# Side-chain choices for a minibinder against an anti-sigma-R factor

The target is the mycothiol system anti-sigma-R factor from Nocardioidaceae, or possibly one domain of it. Its binding site is an extended, mostly helical surface, with hydrophobic side chains flanked by charged ones.

Target sequence: MSCEGPDCVKALENLYLFLDEEIDTASCAEIQTHIDECTACLSEYDLERVVKSLVSRSCSEVAPQPLREKVLFSIRTVQIEITEQRSSQ

The binder has 90 residues, arranged as two helices joined by a loop.

Starting sequence: NLLKRFWRLAARILRNYLRELQRELRDTEEFIREVERQQRQALAQAEGALRARANRTFEDAKRELRHHRRNLQNLIRRTRRYIRKVRRML

Structure prediction before any mutation:
């Protein structure tokens, strides 16, 4: 059985529902059963990706973004213009 | 057992992610202060229409950074909640 099969995908989706408090108590036993079936195959790398995705899922913005570069470009453009204004005086 | 090993791994991953988010939050807050410092310098050096446009540019930049800061704060709160839930499984 492949670790990438539907049972592993289902287990990871149920982890999301558990963490986000959308599953009642009756579903917790099902989550534990699916996780046990997948843990022998699931790599730490794959779990890390899933966990980070779950945390960011309902946010309007994904955490890693080149916002710093955008801001620096905008500010530098204006600072260059100010320097040119002062130099022409 | 395998289930406890899974929950311990999830907790480690969540704690590592929390540290990453906290570092990014501190860096963002520091960057906002630096942008504010550069804004004061720029406005002291510019006149007329250029000064007004420079101010708008800096205010827009700060607004984007504050939005990112808010998103990081939300992610940190959620990550802490998940850590708490995972701990109950251990």
């Amino acid at each position: 059985m492949s670790c990438e099969g539907p049972d592993c995908v289902k287990a990871l989706e149920n982890l999301y529902l558990f963490l986000d408090e959308e599953i009642d108590t009756a579903s917790c036993a099902e989550i534990q059963t699916h996780i046990d079936e997948c843990t022998a195959c699931l790599s730490e790398y794959d779990l890390e990706r899933v966990v980070k995705s779950l945390v960011s899922r309902s946010c309007s913005e994904v955490a890693p973004q080149p916002l710093r570069e955008k801001v620096l470009f905008s500010i530098r453009t204006v600072q260059i213009e100010i320097t040119e204004q002062r130099s022409s005086q | 057992n395998l289930l406890k090993r899974f929950w311990r791994l999830a907790a480690r991953i969540l704690r590592n992610y929390l540290r990453e988010l906290q570092r990014e939050l501190r860096d963002t807050e520091e960057f906002i202060r630096e942008v504010e410092r550069q804004q004061r310098q720029a406005l002291a050096q510019a006149e007329g229409a250029l000064r007004a446009r420079a101010n708008r540019t800096f205010e827009d930049a700060k607004r984007e950074l504050r939005h990112h800061r808010r998103n990081l704060q939300n992610l940190i709160r959620r990550t802490r909640r998940y850590i708490r839930k995972v701990r109950r499984m251990l």

All structures and effects on binding described here come from computational prediction, not from experiment. Each candidate is made from the working design, the best sequence so far, and compared with it. Only mutations from an improved candidate are carried forward.

## The surface around target F18, L19 and V55

V86K leaves computed binding about the same. Binder V86, near the end of helix 2, only grazes target L19, and the lysine finds no lasting partner. The binder shifts and its W7 leaves target L15, apparently at little cost.

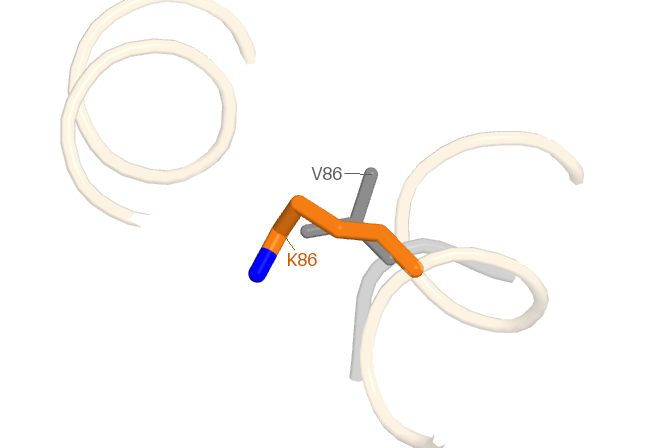
V86K, with the old binder laid onto the new pose, the old side chain gray and the new one orange; target residues, blue in close-ups, are too distant to appear here. In every panel, a dashed line is a polar contact in that particular model; only those that persist from model to model count as bonds in the text.

The helix 1 pair A10G/Y17F also makes little difference to predicted affinity. Glycine gives up the alanine's marginal contact with target L47. The ring at binder position 17, now without its hydroxyl, stays on target V55 and trades K52 for C59, suggesting that the hydroxyl is dispensable.

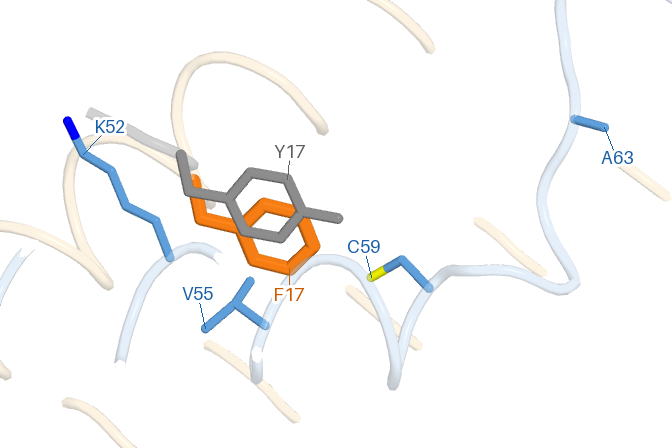
Y17F with target K52, V55, C59 and A63.

With R53H/K85I, both in helix 2, the modelled interaction is essentially unchanged. Histidine loses the arginine's salt bridge to target E81, isoleucine loses the lysine's hydrogen bond to the backbone of target F18, and the binder moves. Neither polar link seems essential.

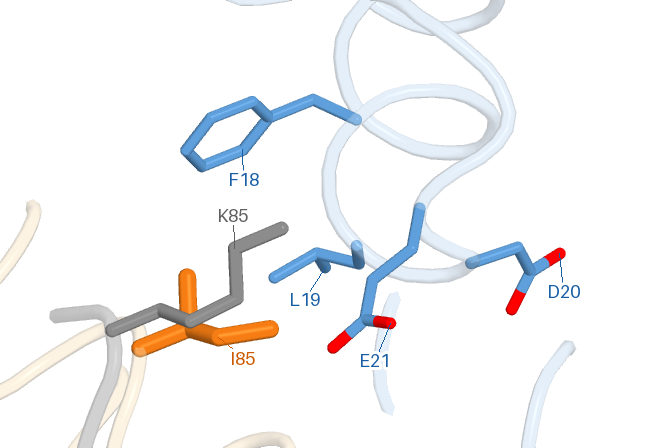
K85I with target F18, L19, D20 and E21.

N71F/K85L is neither favored nor disfavored by the calculation. On helix 2, phenylalanine lies against target E61, which asparagine only brushes, while leucine exchanges the bond to target F18 for packing on I23 and I31. The binder repositions, gaining contacts through its L9 and Y17 but losing that of its W7 with target L15. New packing need not bring a net gain.

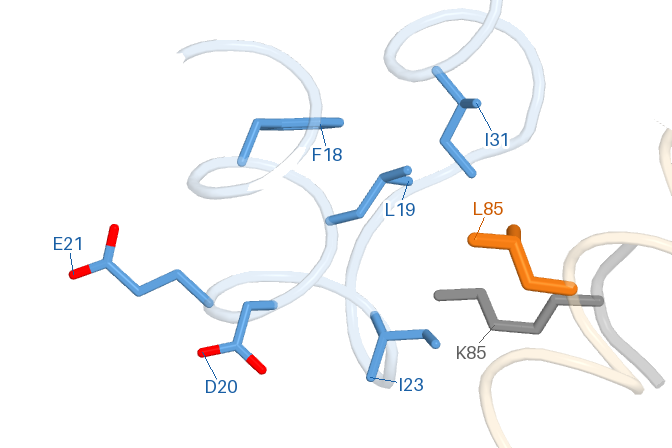
K85L with target F18, L19, D20, E21, I23 and I31.

## The target's C-terminal helical stretch

F31Q makes computed binding go down. Binder F31, in helix 1, rests against target R68, V71 and L72, whereas glutamine hardly reaches R68. Binder E64 and L65 also lose their packing on target L67. A salt bridge appears between binder E24 and target R68, but it apparently cannot replace an aromatic ring covering a largely nonpolar patch.

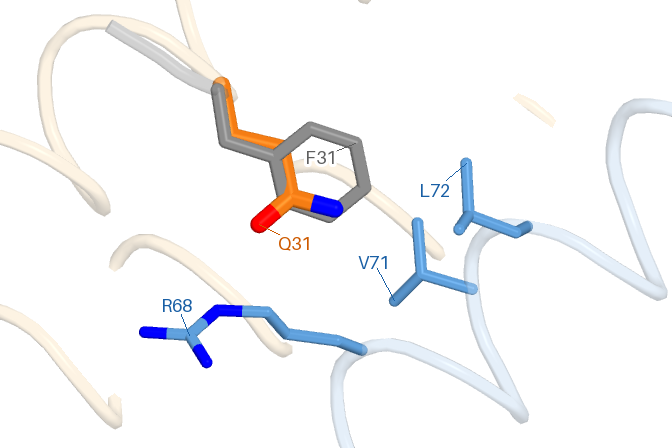
F31Q with target R68, V71 and L72.

Predicted affinity holds steady with Q45V. At the end of helix 1, glutamine and valine both lie against target R86, so this contact does not appear to need an amide.

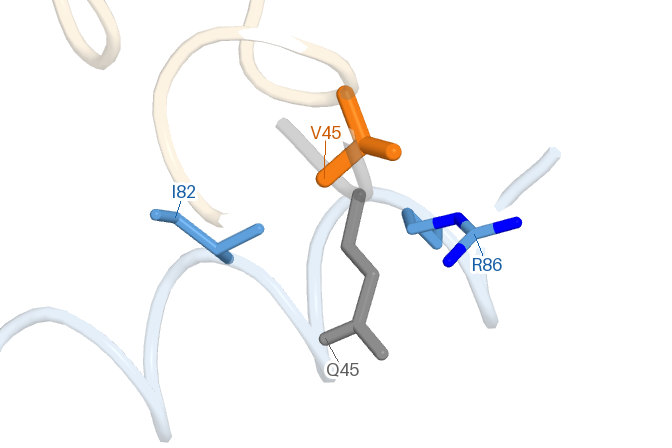
Q45V with target I82 and R86.

A54L/E64D, in helix 2, is expected to reduce affinity. In the working design, A54 sits at the edge of target V78 and I82, and binder E64 packs against target L67 and K70, forming a salt bridge with the latter. The candidate cannot be placed reliably on the target, so its contacts offer no explanation. Crowding by leucine and the shorter reach of aspartate are only possibilities.

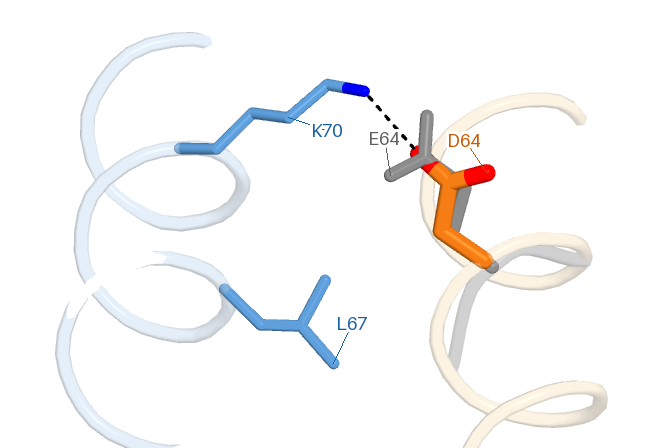
E64D with target L67 and K70.

## Around target D20 and C59

Y82R/V86A makes the modelled interaction stronger and becomes the working design. Binder Y82, in helix 2, contacts target L19 and V55; arginine keeps L19 and adds a salt bridge to target D20. Alanine, like valine, only skims target L19. The binder also settles differently, bringing its L2 onto target I35 and L47 and bonding its R5 to the backbone of target L42. Arginine plausibly suits a leucine beside an acid, having a nonpolar stem and a positive tip, but neither mutation is tested alone.

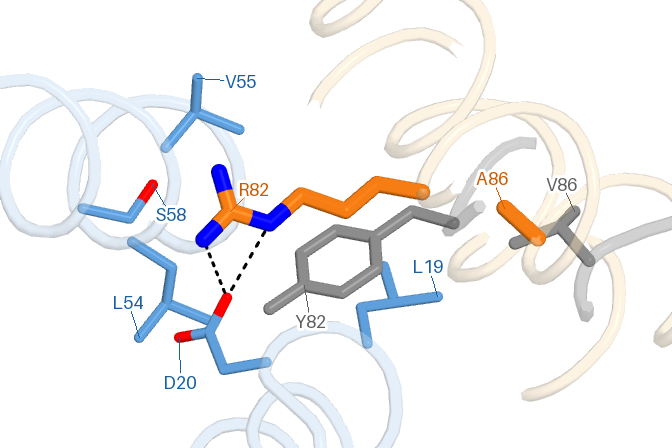
Y82R/V86A with target L19, D20, L54, V55 and S58.

Computed binding goes up with L21M, which is carried forward. Leucine at this helix 1 position scarcely meets target V62, while methionine packs against C59 in the same target loop. Its flexible, unbranched chain may reach the loop more easily. Elsewhere, binder Y17 and R81 gain packing on target S56 and E21, respectively, and binder E24 leaves target P64.

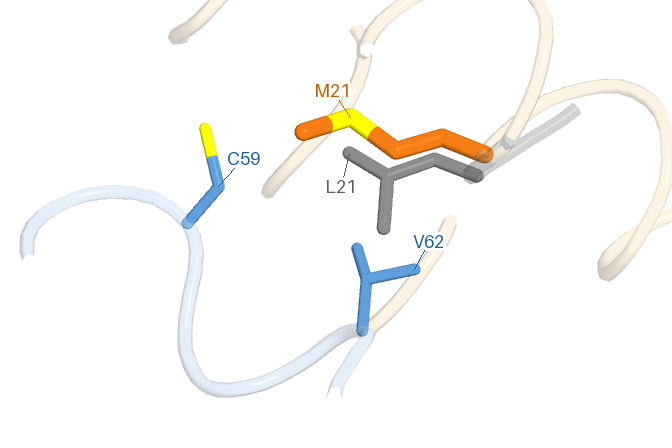
L21M with target C59 and V62.

## The binder's N-terminal face and contacts along helix 2

A10E is disfavored by the calculation. The alanine lightly touches target V51, whereas glutamate lies against target S53 and L54 and hydrogen-bonds to S53. Meanwhile binder L3 loses target Q32, and binder R5 loses target L42 and L47. Since glycine is tolerated in an earlier background, the likely difficulty is fitting a larger, charged group here without disturbing its neighbors.

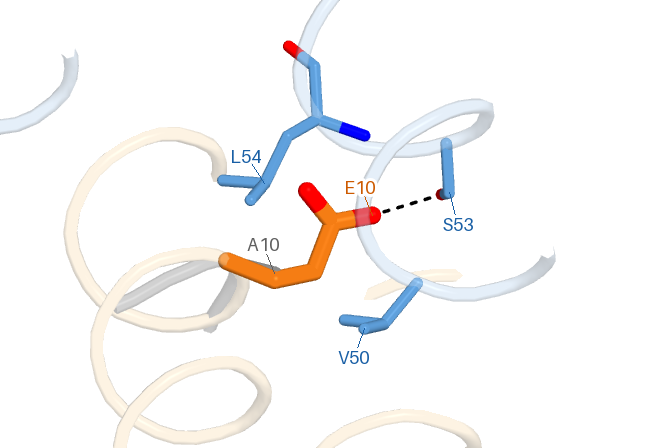
A10E, with the old binder laid onto the new pose, beside target V50, S53 and L54.

With F6M/D27E, computed binding drops sharply. Binder F6 now sits among target L12, L15, Y16 and V51. Methionine keeps the two leucines but turns to target I35 and L47, and binder R5 and W7 lose hydrogen bonds. Farther along helix 1, either acid at position 27 only grazes target R68. Loss of the ring is therefore the likelier cause, although it is not isolated.

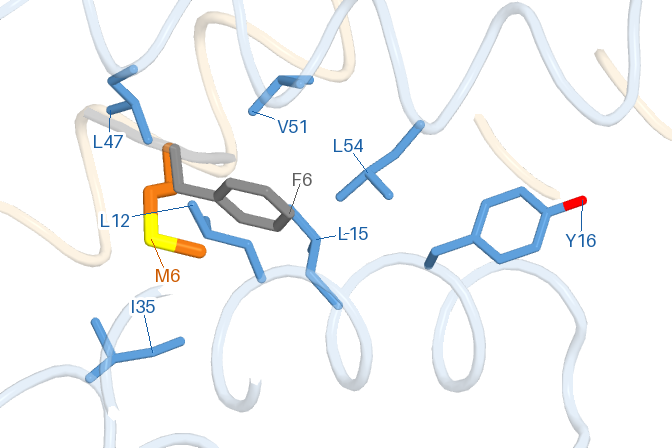
F6M with target L12, L15, Y16, I35, L47 and V51.

I13H has no appreciable effect on predicted affinity. The isoleucine contacts target V51, K52 and V55; histidine retains the last two and adds packing and a hydrogen bond with target E48. This polar link may offset the lost hydrophobic contact.

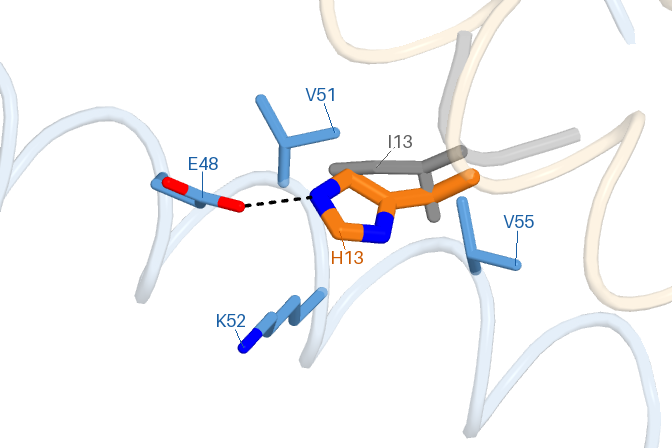
I13H with target E48, V51, K52 and V55.

The modelled interaction gets weaker with L3K/F58Y. Lysine gives up the leucine's packing on target Q32 and I35 for a salt bridge with D36. On helix 2, tyrosine keeps the phenylalanine's contact with target I75 and adds a hydrogen bond to Q79. Binder L2, however, moves off target I35 and L47 onto T39. The new polar bonds may be worth less than the displaced packing, though either mutation could be responsible.

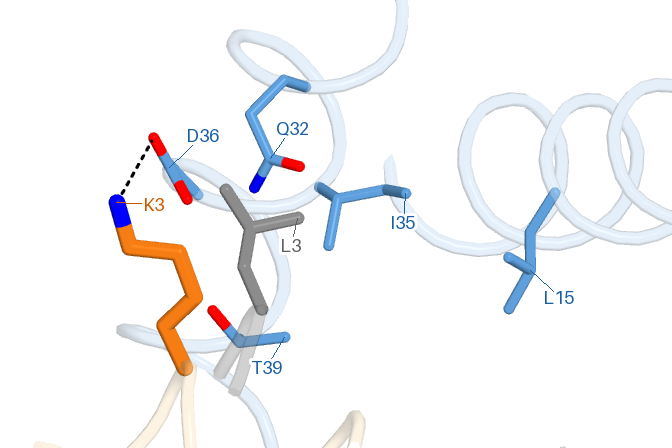
L3K with target L15, Q32, I35, D36 and T39.

R5E leaves computed binding roughly where it is. The arginine's salt bridge to target E44 and hydrogen bond to the L42 backbone both disappear, and glutamate places a like charge near E44. Packing on target L47 survives and may matter more than the charge.

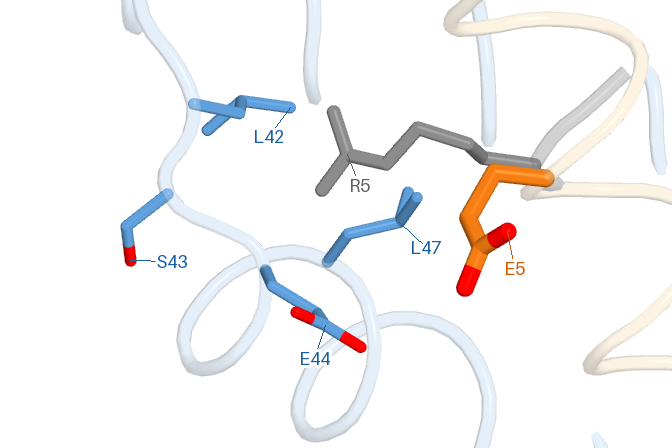
R5E with target L42, S43, E44 and L47.

The calculation shows no clear preference for R53E/E64L. On helix 2, the new glutamate contacts target V78 but faces the like charge of E81, the arginine's former partner. Leucine packs against target L67 and K70 without the old salt bridge to K70. That bridge thus seems dispensable, making its loss a doubtful explanation for A54L/E64D.

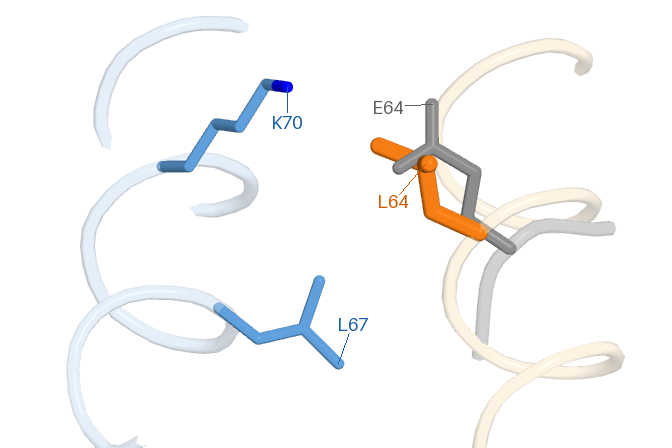
E64L with target L67 and K70.

L65F/R82Q lowers predicted affinity. Phenylalanine keeps the leucine's contacts with target L67 and V71 and adds R68. Glutamine stays on target L19 but replaces the salt bridge to D20 with a hydrogen bond, while binder R5 and Y17 also lose contacts. Together with Y82R/V86A, this suggests a benefit from positive charge at binder position 82, although the bulk at 65 may contribute to the decline.

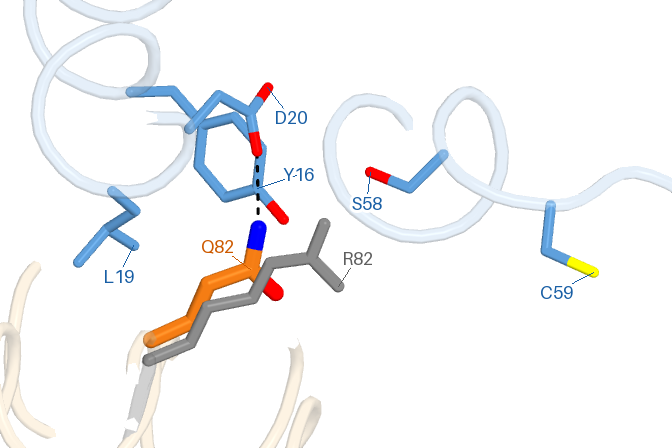
R82Q with target Y16, L19, D20, S58 and C59.

F6R/Q45M is strongly disfavored by the calculation. Arginine abandons the ring's site among target L12, L15, Y16 and V51, lying instead on S43 and L47 and bonding to the L42 backbone. Binder L2 loses target I35 and L47. Methionine keeps the contact with target R86, adds a backbone hydrogen bond to it and reaches I82. Because position 45 tolerates valine, suspicion falls mainly on removing a ring from a hydrophobic site.

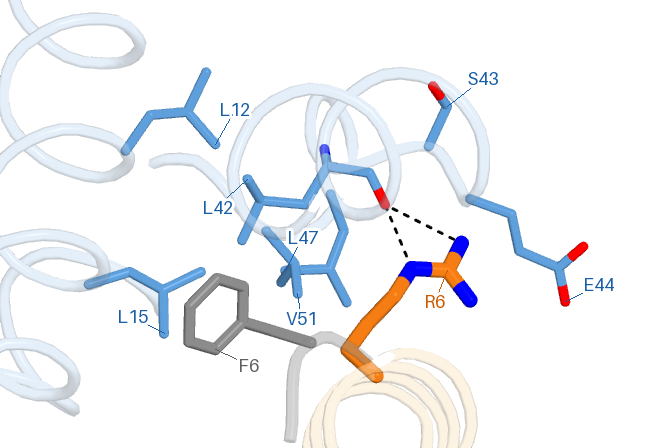
F6R with target L12, L15, L42, S43, E44, L47 and V51.

L2Y/M21Y is expected to enhance affinity, and both mutations are kept. Binder Y2 preserves the leucine's packing on target I35 and L47, adds C41 and hydrogen-bonds to the backbone of L42, a bond that binder R5 gives up. Binder Y21 trades the methionine's contact with target C59 for S60 and V62, bonding to the S60 backbone. Binder W7 also gains target F18. Each tyrosine combines packing with a hydrogen bond, which plausibly suits loops with available backbone groups, but their separate contributions are unknown.

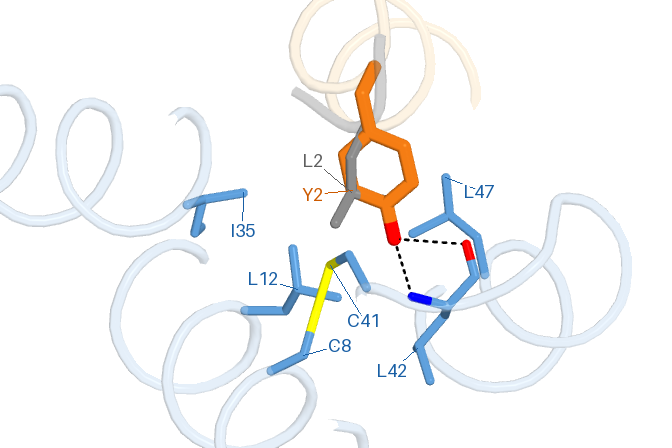
L2Y with target C8, L12, I35, C41, L42 and L47.

## The interface as a whole

The best design overall carries L2Y/L21Y/Y82R/V86A relative to the start. Its computed binding is far stronger, and its interface is predicted with confidence.

Final sequence: NYLKRFWRLAARILRNYLREYQRELRDTEEFIREVERQQRQALAQAEGALRARANRTFEDAKRELRHHRRNLQNLIRRTRRRIRKARRML

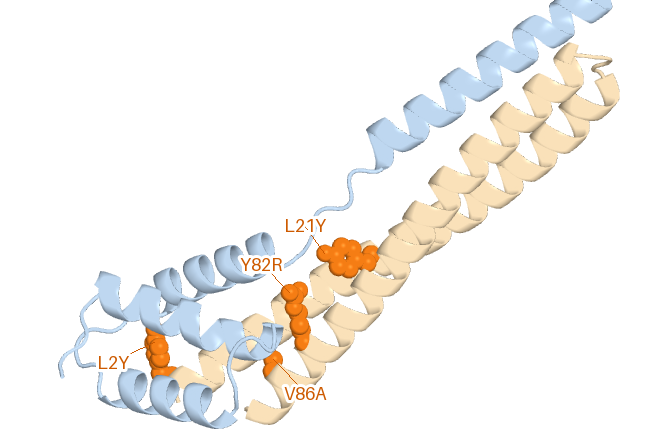
The final complex, with the target pale blue, the binder pale orange and side chains that differ from the start as orange spheres.

The predictions favor aromatic side chains on two separate hydrophobic patches: binder F6 against target L12, L15, Y16 and V51, and binder F31 against target R68, V71 and L72. A single mutation supports F31, while the case for F6 rests on two paired changes with large losses. Also favored, each as a pair, are tyrosines at binder positions 2 and 21, which reach the target's loops, and arginine at 82, beside target L19 and D20, with alanine at 86.

Binder position 10 appears best kept small, and the paired results argue more tentatively for retaining L3 and A54. Positions 13 and 45 allow some variation, and the salt bridges from 5, 53 and 64 seem optional. The changes to avoid, according to the predictions, are removing either phenylalanine anchor and adding polar bonds at the expense of packing near the binder's N-terminus.